Scientist: The target is a bacterial archease domain-containing protein: MTYRFVPHTADIRASIEAPTFRRLLEDLVQVLRELVAGDRPVQPHTARVIAVQAPDPPELLLALSREILDAFQLDGFVPARLEIDTLTQPPEPPSLRGRVLGEQFDPARHETQPEIKAVTRHGLVAEPTTEGWRAALLFDV

The starting binder is a nanobody, numbered sequentially along its chain: QVQLQESGGGLVQAGGSLRLSCAASGSTVSENRVTWYRQAPGKQREWVATMPKGRYNLYASSVEGRFTLSRDNAKNTVYLQMNSLKPEDTAVYYCNLREGGVDYWGQGTQVTVSS

The predicted pose of the binder on its target:
């Protein structure tokens, strides 16, 4: 059995539930970590500054996801975790500043995963619930 | 000696529901990655859904919105709730637990969806 999900045909739907908006964003970065490096450890050796803002929570998640995927695709940067310095959330337009900790992709230590071509707006959800927040994102493979 | 026991399969009409269970011993479902796969006759085993250690779940797009993962830590069991079943969901469903880079598999449970 290979370690890959479905290497050539399946898009991936991520479903996230978190007690706070901050934890939702942190968990999104863990989803991205999984998608680019599999279940192998990712060390927080370096940091990349991140600042994103958007008119609403779904667009913020999209912007954050695209920023991190671009860093992987262009520079080989694998995210380990998100550290947030400032966070604005609803009812205000959301924004965050902070850093993504991570390291350079290393095929000896990280699992090669199918390439993520895009994060789409199709079925994109980020909304409050009685238990906190939920999100759903679709990743084109 | 990690052991996995799948259950909950059976025959169901299209549009119906089943809940599969994957009960583990010798390892802890809350600390390890648990994945459901399925294999229809004459086909390769295909990924269905993954419950990693975090607070998120991943689903193949073919089952999105119809299948839901959950976990009962007290019973050391992962569930796959399957709703709106279609004949193309007919397969043997296998549970996988990955601990320390080693994959453990159950025996599988048959799901048959009649039209």

Where does it sit?

Colleague: Its CDR2 runs alongside the target strand spanning I12 to E17 and reaches the helical surface bearing target D27, Q30, V31 and E34. CDR1 and CDR3 approach target D39, in a loop. All structures here are modeled, so every effect on binding is a prediction rather than a measurement.

Scientist: Take the binder mutant R33D with Y56D. R33, in CDR1, forms salt bridges with target E34 and D39. Y56, in CDR2, rests on target I16, Q30 and V31 and hydrogen bonds to the Q30 backbone.

Colleague: The pair is predicted to impair binding severely, and no reliable pose emerges. D33 probably faces repulsion from the acidic patch, while D56 would put charge against a partly hydrophobic surface.

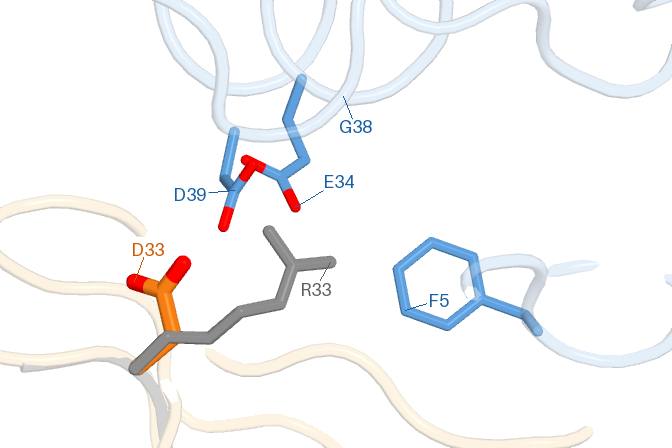
R33D overlaid on the parent pose near target E34 and D39, with the old side chain gray, the new one orange and target residues blue. Each close-up shows one of several predicted models, with close polar atoms joined by dashes; some don't hold up in repeat predictions, and the text doesn't count them.

Scientist: What about Y56S with Y59L? Besides that same tyrosine, it changes CDR2's Y59, whose backbone hydrogen bonds to the backbone of target R13.

Colleague: Predicted binding is much weaker, with no dependable placement. Leucine can still make a backbone bond, so I suspect serine's inability to cover target I16 and V31.

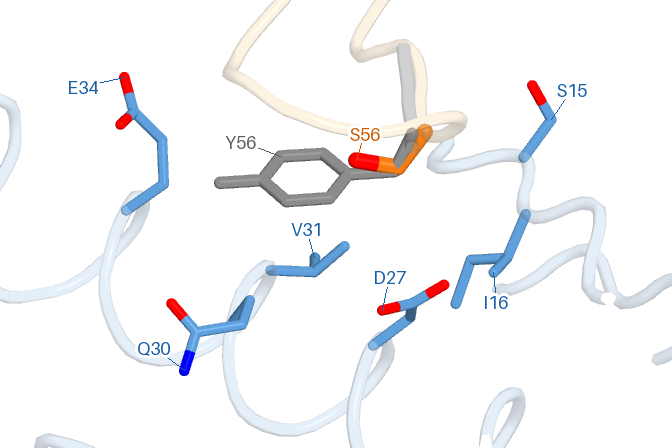
Y56S near target I16, Q30 and V31.

Scientist: And R33V with R55K? R33 has its acidic partners. R55, in CDR2, touches target P19 and forms a salt bridge with D27, but lies near the positively charged target R23.

Colleague: This is predicted to impair binding greatly, leaving the pose uncertain. Valine offers target E34 no polar partner, and lysine keeps the charge near R23 while changing its geometry. Either could matter.

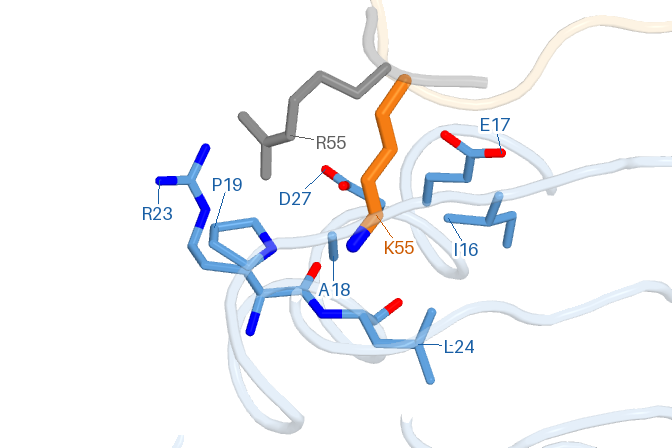
R55K overlaid on the parent pose near target P19, R23 and D27.

Scientist: Consider Y59E with R98L. Y59 pairs with target R13 through its backbone, and R98, in CDR3, forms salt bridges with target D39 and E111.

Colleague: The prediction is impaired binding. E59 keeps the backbone bond and gains a salt bridge to target R13, but binder E64 loses its own. L98 merely rests against target D39. The mutant seems to trade one partner of R13 for another while giving up the CDR3 charge pairs.

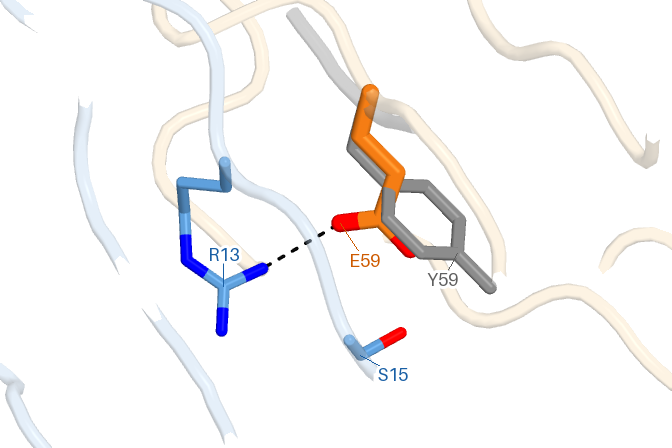
Y59E near target R13 and S15.

Scientist: How do N57K and L58E fare? Both are in CDR2, where N57 makes a backbone hydrogen bond with target S15 and L58 sits on target I12 and A14.

Colleague: They are expected to impair binding sharply, and the complex has no trustworthy pose. Glutamate at 58 would replace a hydrophobic contact with a charge that is costly to bury, although K57 may contribute.

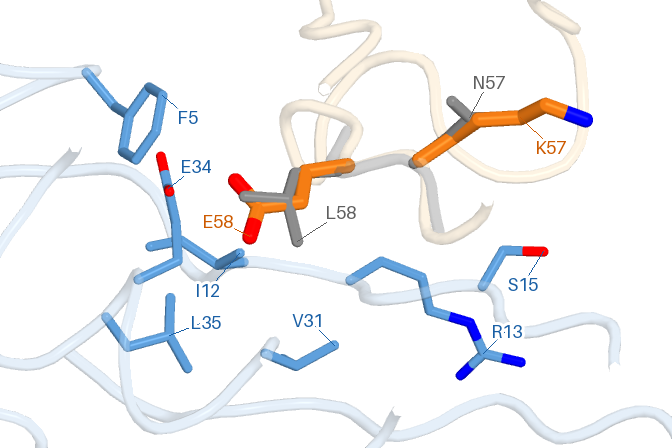
L58E and N57K overlaid on the parent pose near target I12, S15 and E34.

Scientist: Then R33Q with L58D, changing the arginine at target E34 and D39 and the leucine on target I12 and A14?

Colleague: Again a large predicted loss, without a settled pose. Glutamine cannot form the salt bridges, and aspartate probably suits the nonpolar patch as poorly as glutamate.

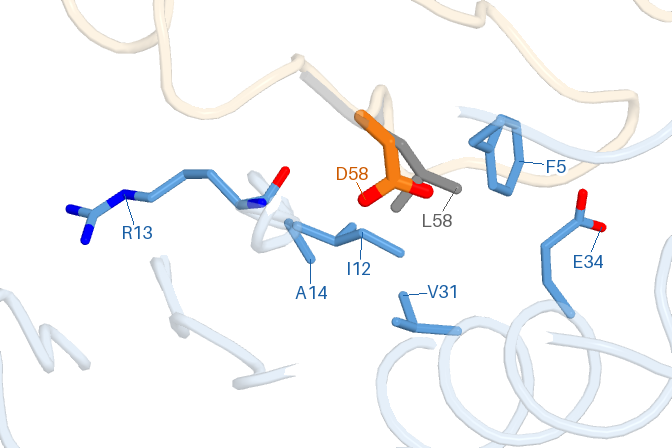
L58D overlaid on the parent pose near target I12, A14 and V31.

Scientist: What happens with R55M and Y56S? These replace the arginine paired with target D27 and the tyrosine against target I16, Q30 and V31.

Colleague: Modeled binding falls steeply, and the nanobody cannot be placed reliably. Both mutants containing Y56S behave this way, which suggests the ring matters, though neither isolates it.

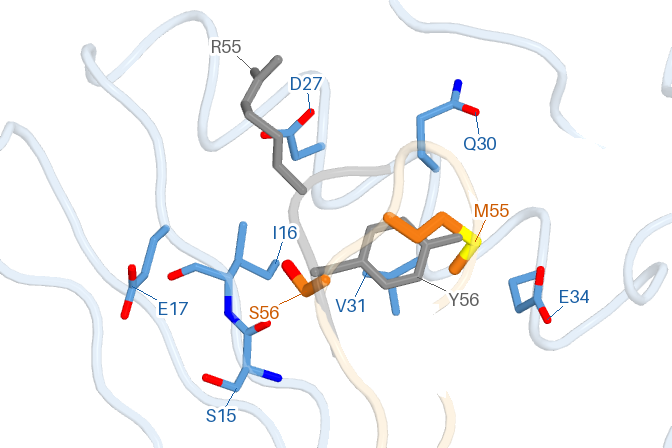
R55M and Y56S overlaid on the parent pose near target I16, D27 and V31.

Scientist: And R55V with N57G, at the salt bridge to target D27 and the backbone bond to target S15?

Colleague: That is predicted to impair binding heavily, with no convincing pose. Glycine may loosen the paired strand, and branched, nonpolar valine may fit poorly beside target R23 and D27.

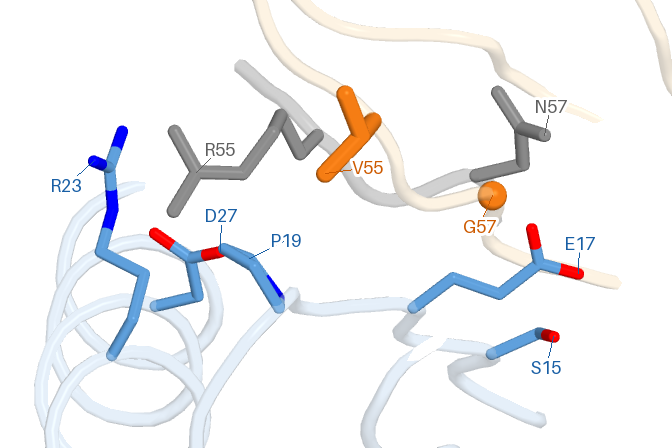
R55V and N57G near target S15, R23 and D27.

Scientist: Take R33H with R55N. The old arginines form salt bridges with target E34 and D39, and with target D27, respectively.

Colleague: This mutant is predicted to improve binding and becomes the parent sequence. H33 hydrogen bonds to target E34 and lies against F5 and D39. N55 only grazes the target, and binder Y56 gains a hydrogen bond to target E34. Histidine plausibly combines packing with polar bonding, while asparagine removes the repulsion from target R23. Their shares can't be separated, but neither arginine appears essential.

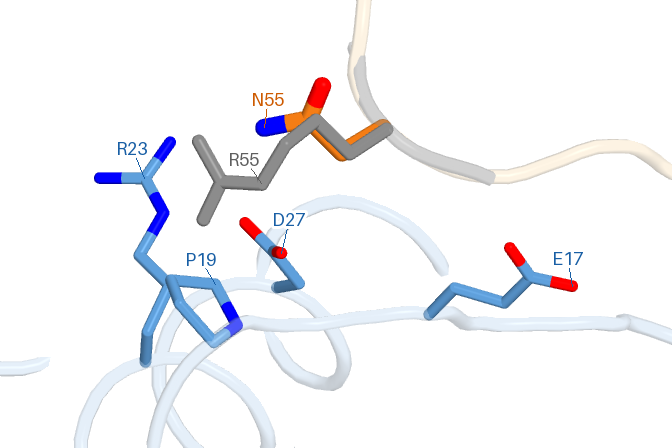
R55N near target E17, R23 and D27.

Scientist: From that parent, what do T50M and N57L do? T50, in CDR2, touches target F5, and N57 pairs with the target S15 backbone.

Colleague: They are predicted to impair binding substantially. L57 keeps the backbone bond, while M50 contacts target E34 instead of F5. Methionine may be too long for this spot, but the contacts don't fully explain so large a drop.

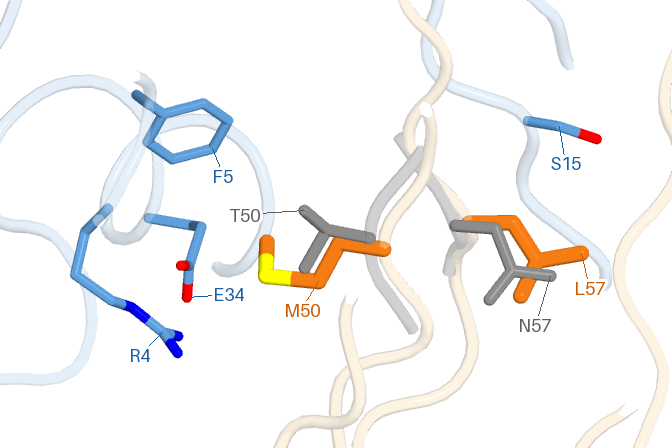
N57L and T50M near target F5, S15 and E34.

Scientist: What about Y56R with R98L? Y56 now meets target I16, Q30, V31 and E34, and R98 forms a salt bridge with target E111.

Colleague: Expected binding is far poorer, and the pose is unresolved. Arginine is large but probably a poor substitute for an aromatic face against target I16 and V31. Leucine also removes the CDR3 charge.

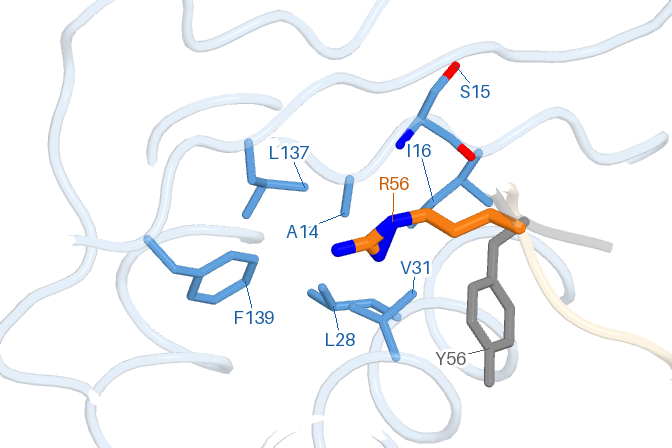
Y56R overlaid on the parent pose near target A14, I16 and V31.

Scientist: Consider N57Y with L58F, replacing the asparagine paired with target S15 and the leucine on target I12 and A14.

Colleague: Predicted binding improves, and both swaps enter the parent sequence. Y57 keeps the backbone bond and lays its side chain on target S15 and E17. F58 retains target I12 and A14 while reaching V31, E34 and L35. The rings seem to cover more of the strand and fill the space between it and the helix.

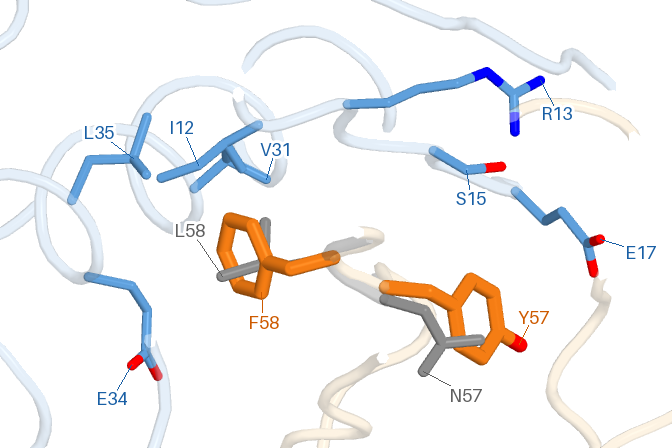
L58F and N57Y near target I12, S15, V31 and L35.

Scientist: How about Y59T with N96D? Y59 still bonds to the target R13 backbone, while N96, in CDR3, has no persistent target contact.

Colleague: The pair is predicted to improve binding, so it carries forward as the parent sequence. T59 keeps the backbone bond, and D96 likewise has no lasting contact. Binder T50 and F58 gain packing on target F5, and framework W47 on target P7, while binder R98 loses its bridge to target E111. Threonine's preference for strands may help, but the swapped residues' contacts don't explain the gain.

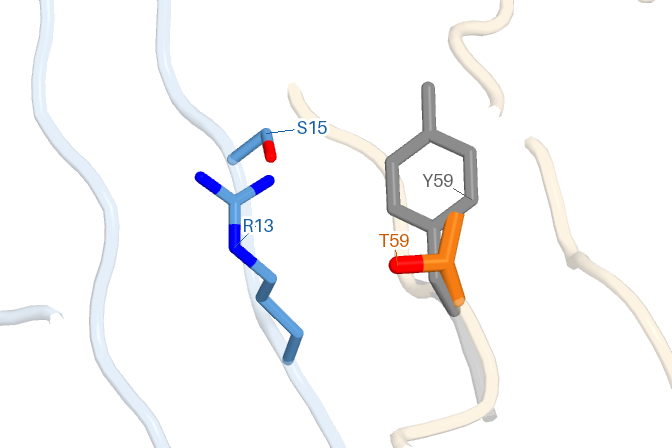
Y59T near target R13 and S15.

Scientist: And H33R with Y57L? H33 touches target F5 and D39 and hydrogen bonds to E34. Y57 both bonds to and rests on target S15.

Colleague: Binding is predicted to be impaired. R33 makes a salt bridge with target E34 and touches D39 but leaves F5, while L57 keeps both kinds of contact with target S15. Binder R98 regains target E111, yet binder Y56 leaves target D27. Ring packing may be worth more here than added salt bridges.

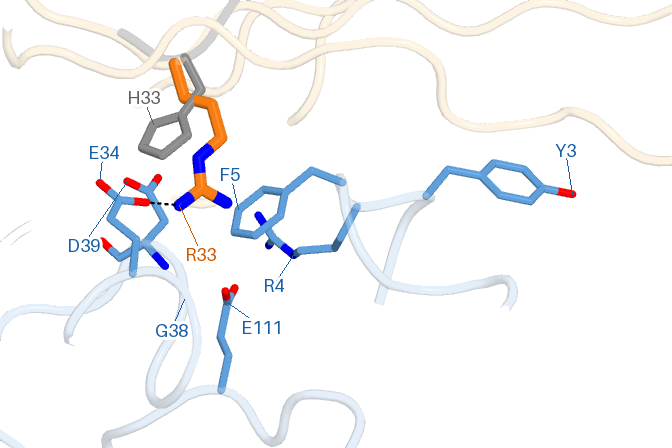
H33R near target F5, E34 and D39.

Scientist: What if those same residues, at target F5, E34 and D39 and at target S15, take the swaps H33W and Y57S?

Colleague: That also impairs predicted binding. W33 spreads over target F5, E34, G38 and D39 but lacks histidine's hydrogen bond, and S57 keeps only the backbone bond. Any benefit from the larger ring apparently fails to offset these losses.

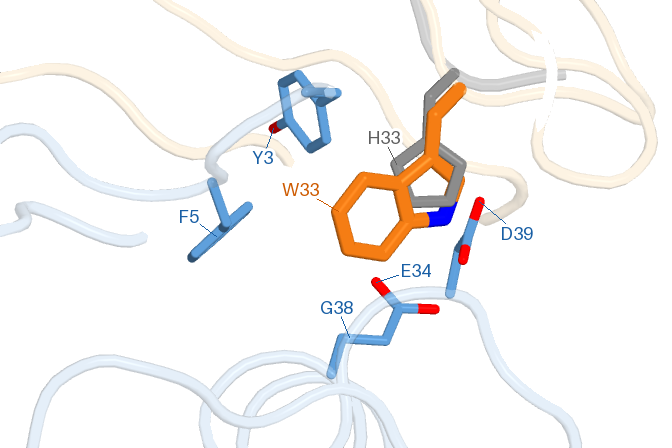
H33W near target F5, E34, G38 and D39.

Scientist: Take Y56Q with T59D. Y56 covers target I16, D27, Q30 and V31, and T59 pairs with the target R13 backbone.

Colleague: The models predict strongly impaired binding. Q56 retains only target I16 and V31. D59 keeps the backbone bond and touches target R13. Elsewhere, binder W47 and T50 lose target P7 and F5, and binder N55 loses a backbone bond it has acquired with target E17. Removing the ring may unsettle the whole strand, though aspartate, a poor strand former, could too.

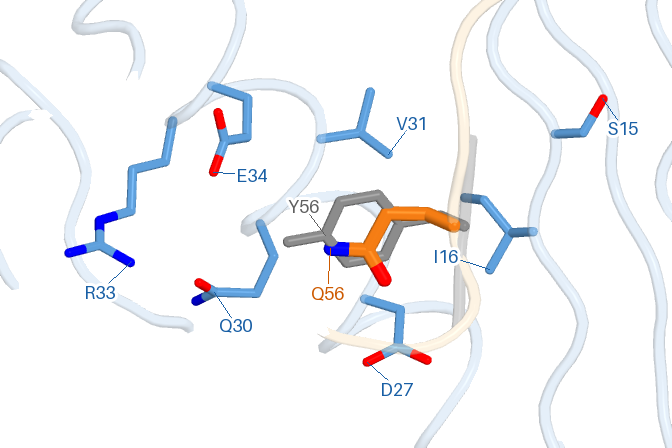
Y56Q near target I16, D27, Q30 and V31.

Scientist: And Y57N with F58L? Y57 lies on target S15, and F58 contacts target F5, I12, A14, V31, E34 and L35.

Colleague: Restoring these starting residues is predicted to impair binding greatly. N57 keeps just the backbone bond, and L58 reaches only target I12 and A14. Binder T50, P52 and Y56 also lose packing, which suggests that the aromatic pair helps seat its neighbors.

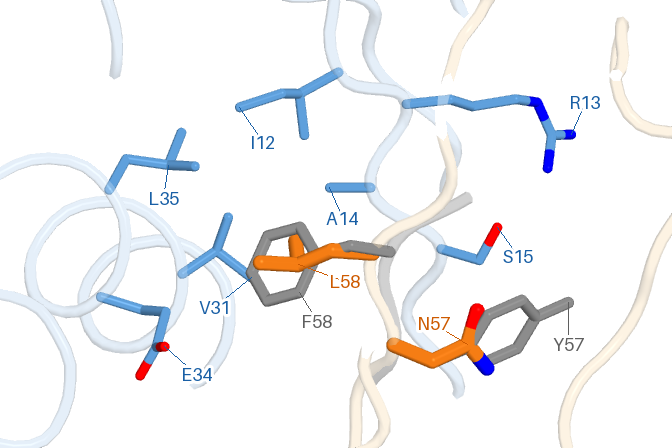
F58L and Y57N near target I12, S15, V31 and L35.

Scientist: Which design comes out best overall?

Colleague: The one carrying R33H, R55N, N57Y, L58F, Y59T and N96D, which has a confidently modeled interface and is predicted to bind far better than the start: QVQLQESGGGLVQAGGSLRLSCAASGSTVSENHVTWYRQAPGKQREWVATMPKGNYYFTASSVEGRFTLSRDNAKNTVYLQMNSLKPEDTAVYYCDLREGGVDYWGQGTQVTVSS

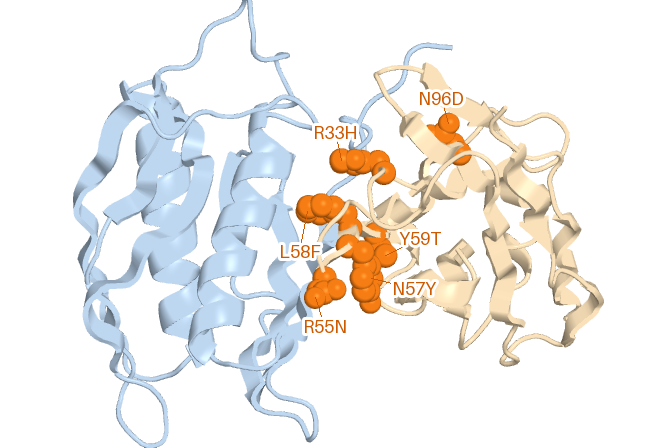
The final complex, with the target pale blue, the binder pale orange and side chains that differ from the start as orange spheres.

Scientist: So what does this target want from a binder?

Colleague: The predictions favor a binder strand whose backbone, at positions 55, 57, 59 and 61, pairs with target E17, S15, R13 and D11. Aromatic side chains fill out that interface, with Y56 against target I16 and V31, Y57 over target S15, and F58 between the target's strand and helix.

Around this core, they favor histidine at binder 33 to touch target F5 and bond to E34, neutral asparagine at 55, threonine at 50 and 59, and arginine at 98 near target D39. They disfavor replacing Y56, putting acids at 58 or 59, and trading packing for salt bridges. Because every mutant pairs two swaps, each single-position preference remains an inference.